# Mutating a minibinder against a Paraburkholderia head decoration protein

The binder covered a surface of the Paraburkholderia head decoration protein that ran from a group of strands, across neighboring loops, to the side of a helix. The 65-residue minibinder met this surface with two helices and the loop between them.

Target: MANPKVPPPELPPSDVSPPVQPAMANPQVTPLVEIWHDGGFLVSEANGHQSRDTIQLTGGVKVLAGTVLGLLTSGASAGSWAPLNPAAADGSELAGGVLCGARDVTFADRAAVAVTRSAEVNTSELVWPSTATPAQIATAIAQLQMHGILAR

Starting binder: SEDAGLSLEERFERAMERLREMLRSGEPPGSMSRRAFRRFIKGYRAAREVLIEEERRRRRRRRRQ

Predicted structure:
Amino acid sequence: MANPKVPPPELPPSDVSPPVQPAMANPQVTPLVEIWHDGGFLVSEANGHQSRDTIQLTGGVKVLAGTVLGLLTSGASAGSWAPLNPAAADGSELAGGVLCGARDVTFADRAAVAVTRSAEVNTSELVWPSTATPAQIATAIAQLQMHGILAR
Amino acid sequence: SEDAGLSLEERFERAMERLREMLRSGEPPGSMSRRAFRRFIKGYRAAREVLIEEERRRRRRRRRQ
């Protein structure tokens, strides 16, 4: 039983642990982010001060990495995230995040990782609905900026 | 749906109430912590204003033409 419990502080990660966006993106990615913890300490909730959260992904299809997502606020899947649909009225018309890795939810919803704040992304790598007009894309990019996701 | 007859602002107010219920029920969406979800709600509020403003501009252009 010599199981040493751990120090868990193992970072998460290798995967994207570092909140480090490229250090060059903003010289001011600042320590301030790490001292907030609740409504008055918004940055401390940053446990997620990493730019990413785990979310529940739905939509009934294979969803590619880089797909812009919206949080559903109505219907049986409220609380899950789905690919952006600018023509909808269920929450998926508002851009709120970007899927990090492809997930196939054709037959079941799945947990997934999304960038939901404090990040810069390459606009040419985002995936949009095939029917989105340039105006709808520009609106969604501005919405991502309201979450702190800068699409360059 | 009933939301189809509402203005964008009315639809978004209903959506905000649903988000607040998710926060209050202790079941934030997905695996977000409550604190992450509060931050998301602030961004959501700002994001909806982008859409409302674009819709107002589009209506003004349409009336002029």

All structures were predicted, and each mutation's effect came from comparing computed interfaces, not from measurement. Each design was built on the best one so far, called the reference, and compared with it.

## 1. A36→Q

A36→Q was predicted to stabilize the complex and became the reference. In the second helix, alanine had only grazed target D53 and R117, whereas the longer glutamine packed against R117. Binder R39 no longer sat near that arginine, possibly relieving repulsion between like charges. Binder R18 and Y44 gained hydrogen bonds to target T73, while F12 and M32 lost some packing.

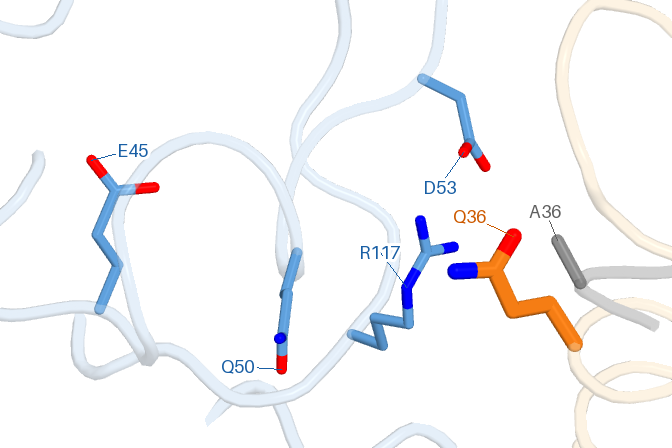
A36→Q near target D53 and R117, with the old side chain gray, the new one orange and target residues blue. Each close-up shows one of several predicted models, with close polar atoms joined by dashes; some don't hold up in repeat predictions, and the text doesn't count them.

## 2. M32→Q

Predicted binding was weaker with M32→Q. This loop methionine had packed on target D53, and glutamine kept that contact and added a hydrogen bond. Elsewhere, binder Y44 lost its bond to target T73, and binder V50 left target M146. The new polar contact apparently did not make up for replacing methionine.

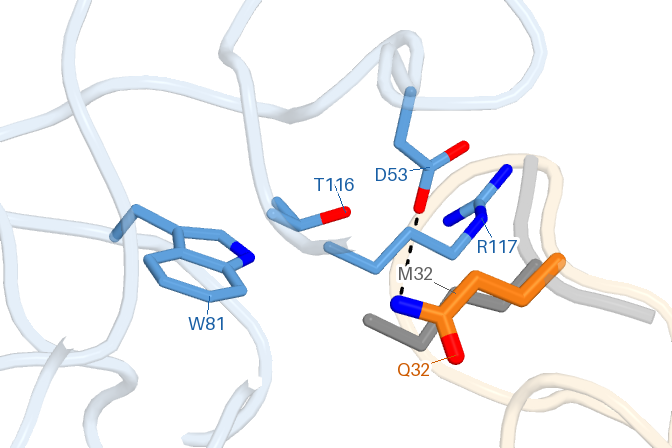
M32→Q beside target D53, W81, T116 and R117.

## 3. Y44→L

Y44→L was predicted to be neutral and was not kept. Leucine gave up the tyrosine's hydrogen bond and packing with target T73 but still touched target L94, which binder F12 now reached too. Nonpolar contact with L94 may have mattered more than the hydroxyl.

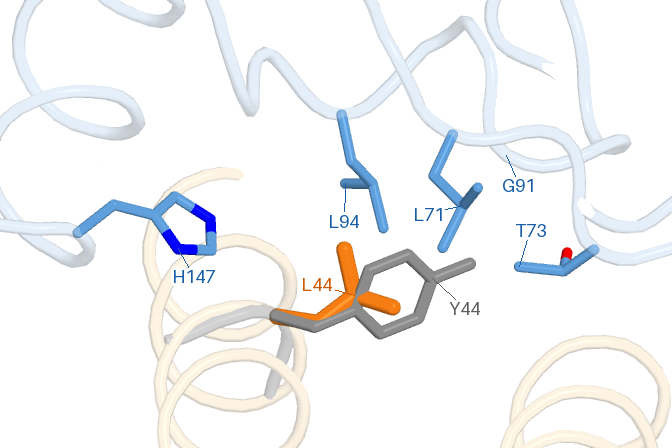
Y44→L with target L71, T73 and L94.

## 4. G43→H + V50→W

The calculation strongly disfavored G43→H + V50→W. Histidine packed on target M146 and H147, which glycine had scarcely reached, while tryptophan kept target A142 and M146 but lost Q143. Binder A47 lost its backbone hydrogen bond to target Q143, and binder Y44 left target T73. Either large ring could have pushed the second helix out of place.

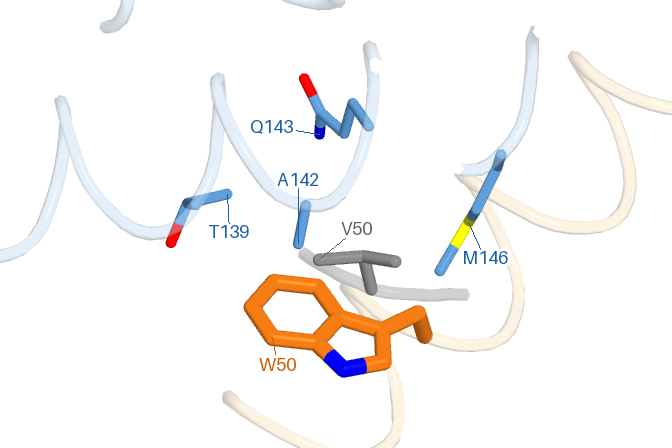
V50→W against target A142, Q143 and M146.

## 5. A46→P

A46→P was predicted to destabilize the complex greatly. Proline touched target M146 as alanine had, but the binder shifted, trading contacts that included binder Q36 on target R117 for new ones. Lacking a backbone amide hydrogen, proline probably distorted the second helix.

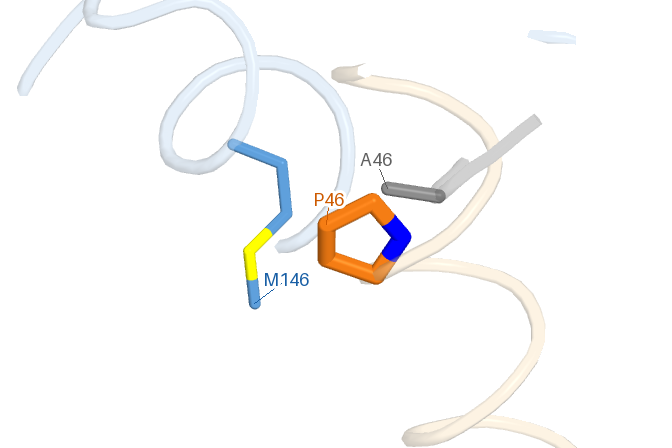
A46→P next to target M146.

## 6. L19→I + M32→F

L19→I + M32→F was predicted to be highly deleterious. Leucine had packed on target T73 and methionine on target D53, but the mutant could not be placed reliably. Either the altered branching or the rigid ring may have fitted poorly.

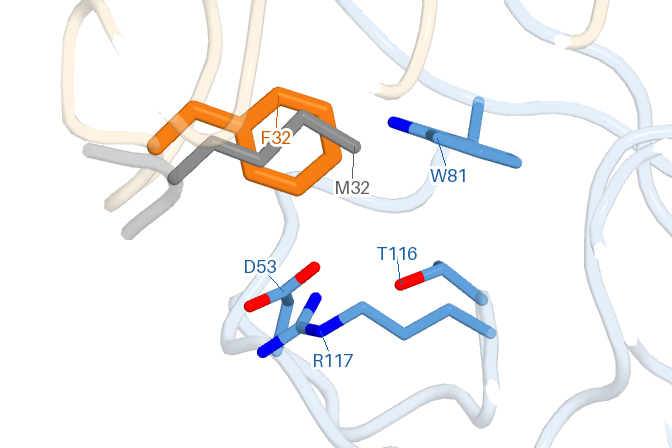
M32→F with target D53, W81, T116 and R117.

## 7. V50→R

With V50→R, predicted binding was much weaker. Valine had rested against A142, Q143 and M146 of the target helix, and arginine retained only M146. A long, charged side chain seemed a poor substitute for a compact hydrophobic one on this patch.

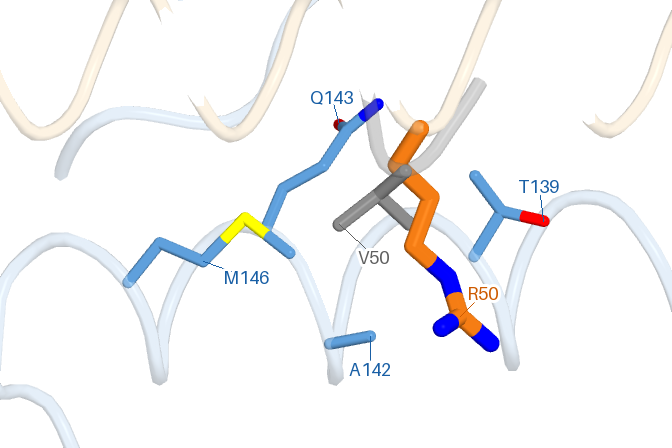
V50→R facing target A142, Q143 and M146.

## 8. A15→S + M32→L

A15→S + M32→L was strongly disfavored by the calculation. The more polar serine made only marginal contact with target T73, where alanine had packed, while leucine stayed on target D53. Binder Y44 lost its bond to T73, and a new salt bridge between binder R48 and target E93 did not rescue the design. Neither mutation could be blamed individually.

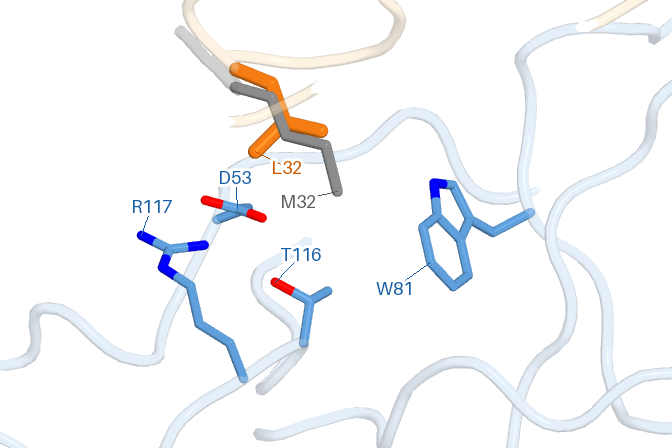
M32→L near target D53, W81 and T116.

## 9. F40→G

A large predicted destabilization followed F40→G. The phenylalanine had packed among target L71, W81 and H147, and without it no dependable binding arrangement emerged. Glycine presumably left that site empty and may also have loosened the helix.

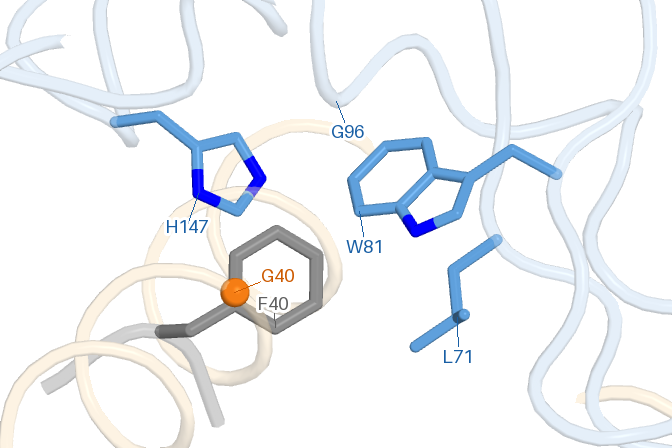
F40→G, overlaid on the reference pose, with target L71, W81 and H147.

## 10. M32→Y

M32→Y made predicted binding far weaker. Tyrosine still packed on target D53, but binder Y44 lost its bond to target T73 and binder V50 left target M146, as with glutamine. Methionine's combination of slenderness, flexibility and nonpolar character may have suited this loop position better than any replacement tried.

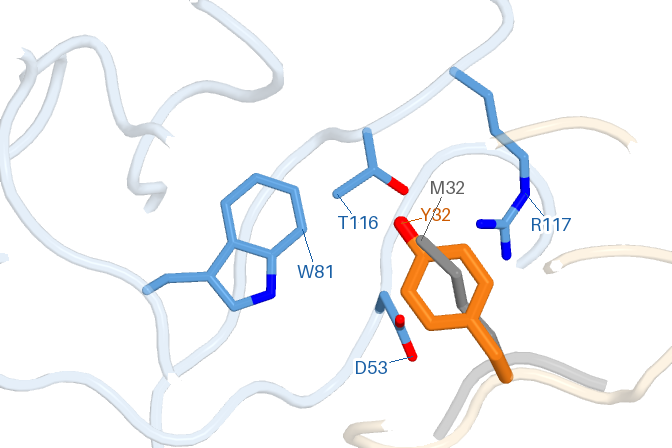
M32→Y beside target D53, W81 and R117.

## 11. F40→M

F40→M was predicted to be severely deleterious. Although methionine is sizeable and hydrophobic, the binder's position again became uncertain. Together with the glycine result, this suggested that target L71, W81 and H147 needed the broad, flat surface of an aromatic ring.

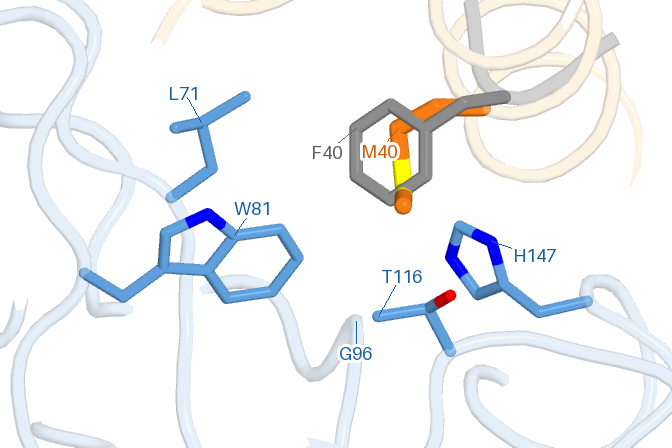
F40→M among target L71, W81 and H147.

## 12. L19→N + P29→I

The complex was predicted to be much less stable with L19→N + P29→I. Asparagine traded leucine's packing on target T73 for a hydrogen bond to the backbone of target G79. Isoleucine lost proline's contacts with target L71 and G79 and only brushed T54. The binder shifted, and its S31 lost the hydrogen bonds to target T54. Losing either a hydrophobic contact or proline's rigidity could have unseated the loop.

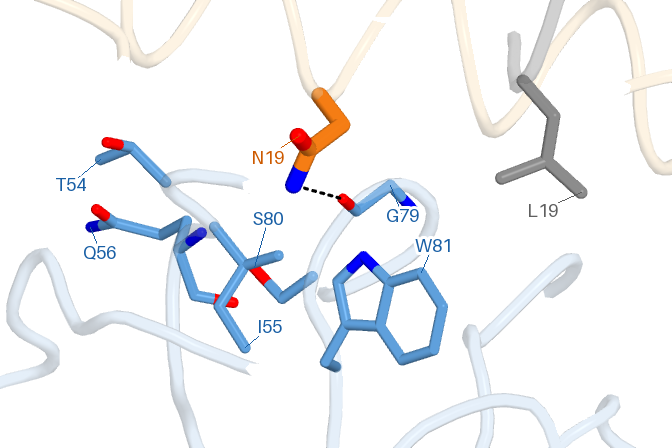
L19→N near target T54, G79 and W81, with the old binder overlaid on the new pose.

## 13. R18→N

R18→N left predicted binding about the same, so the reference stood. Asparagine hydrogen-bonded to the backbone of target T73 just as arginine had, suggesting that this first-helix position needed neither length nor positive charge.

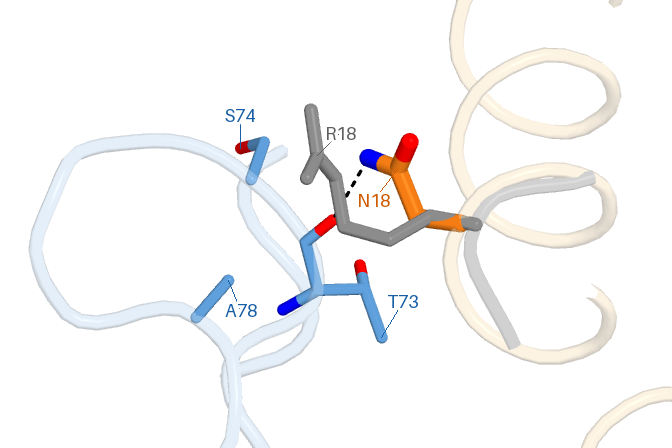
R18→N with target T73, S74 and A78.

## 14. G43→L + L51→H

The calculation went heavily against G43→L + L51→H. Glycine had lightly touched target M146 and H147, and leucine had skimmed target E93, L94, T139 and Q143. The mutant had no reliable placement. Crowding at position 43 would fit both this and design 4, but that position was never changed alone.

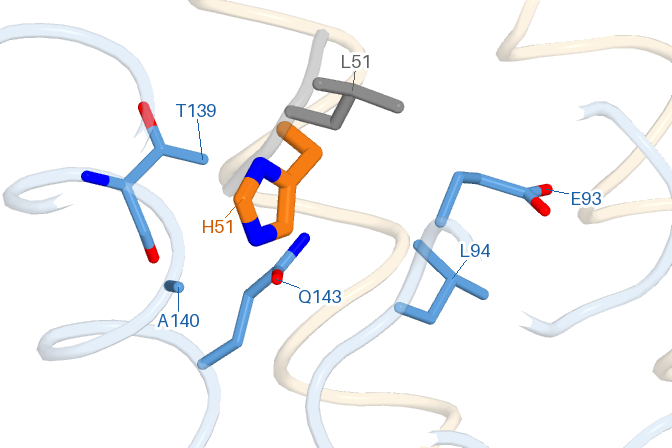
L51→H, overlaid on the reference pose, with target E93, L94, T139 and Q143.

## 15. L19→Y

Predicted binding fell sharply with L19→Y. Leucine had packed on target T73, whereas the tyrosine variant could not be positioned with confidence. The ring may have been too bulky; along with the isoleucine and asparagine designs, this hinted that leucine's particular shape mattered.

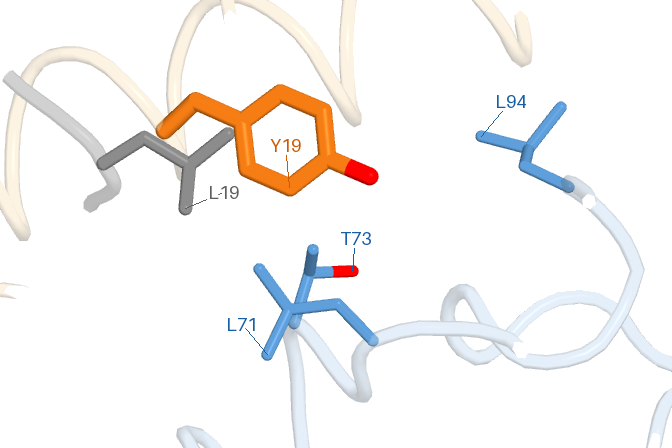
L19→Y near target L71, T73 and L94.

## 16. R48→A + L51→A

R48→A + L51→A was predicted to be beneficial and became the reference. Arginine had packed on target L94, while leucine had made only glancing contacts. Both alanines stayed at the fringe of L94, and binder F12 now packed on target E93 and L94. Trimming the side chains may have let F12 settle there, and alanine also favors helices. The gain, which could not be assigned to either mutation, came despite binder R18 and Y44 losing their hydrogen bonds to target T73.

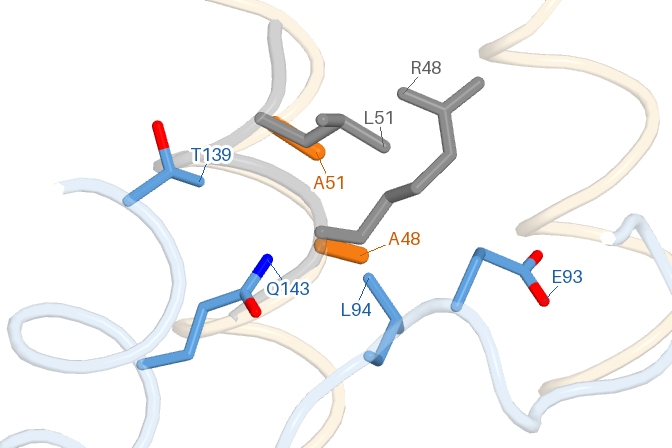
R48→A + L51→A with target E93, L94, T139 and Q143.

## 17. V50→I + I52→L

The predicted effect of V50→I + I52→L was neutral, and the pair was not kept. Isoleucine retained valine's packing on target Q143 and M146 and added A142, while binder F12 lost target E93. Position 52 made no lasting target contact with either side chain. A slightly larger aliphatic residue thus seemed tolerable at position 50.

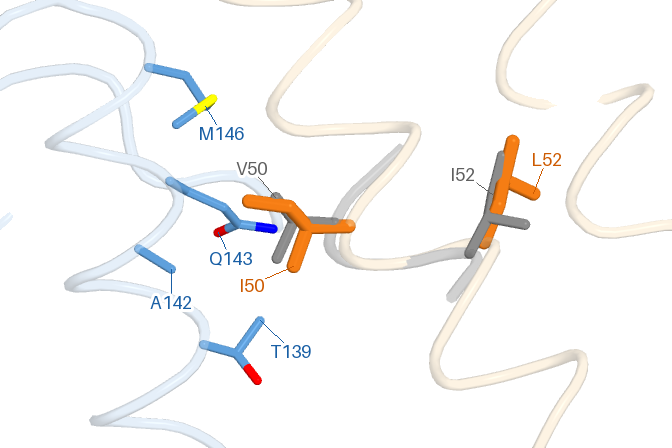
V50→I + I52→L with target A142, Q143 and M146.

## The final design and the target's preferences

Design 16 was the best overall, carrying A36→Q + R48→A + L51→A. Its interface was modelled with confidence, and its predicted binding was much stronger than that of the starting binder.

Final binder: SEDAGLSLEERFERAMERLREMLRSGEPPGSMSRRQFRRFIKGYRAAAEVAIEEERRRRRRRRRQ

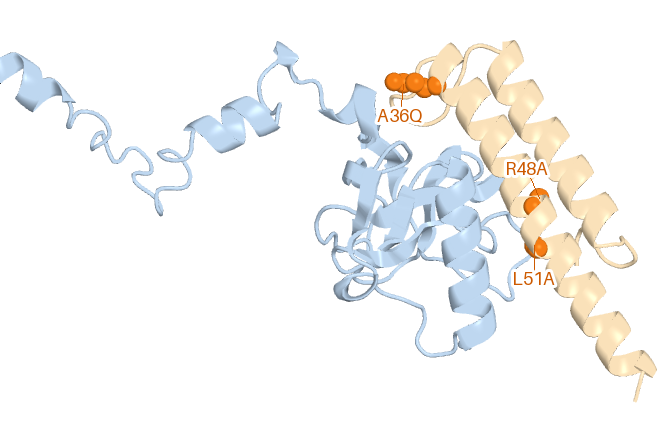
The final complex, with the target pale blue, the binder pale orange and side chains differing from the start as orange spheres.

The predictions favored an aromatic ring at binder position 40, set among target L71, W81 and H147. They also favored leucine at 19 against target T73, methionine at 32 against target D53, and glutamine at 36 against target R117. In the retained loop, P29 packed on target L71 and G79, and S31 hydrogen-bonded to target T54.

Along the target helix, the calculation preferred valine or isoleucine at binder position 50, on Q143 and M146, with the backbone of binder A47 bonded to Q143. Around target L94, it favored alanines at 48 and 51, tested only together, alongside packing by binder F12 and Y44. Binder positions 18 and 44 tolerated asparagine and leucine, respectively, and their hydrogen bonds to target T73 appeared dispensable.

The predictions argued against removing the ring at 40, placing tyrosine at 19 or 32, arginine at 50, or proline at 46 in the second helix. Less certainly, they disfavored bulk at 43. An added hydrogen bond or salt bridge was no guarantee of stronger predicted binding.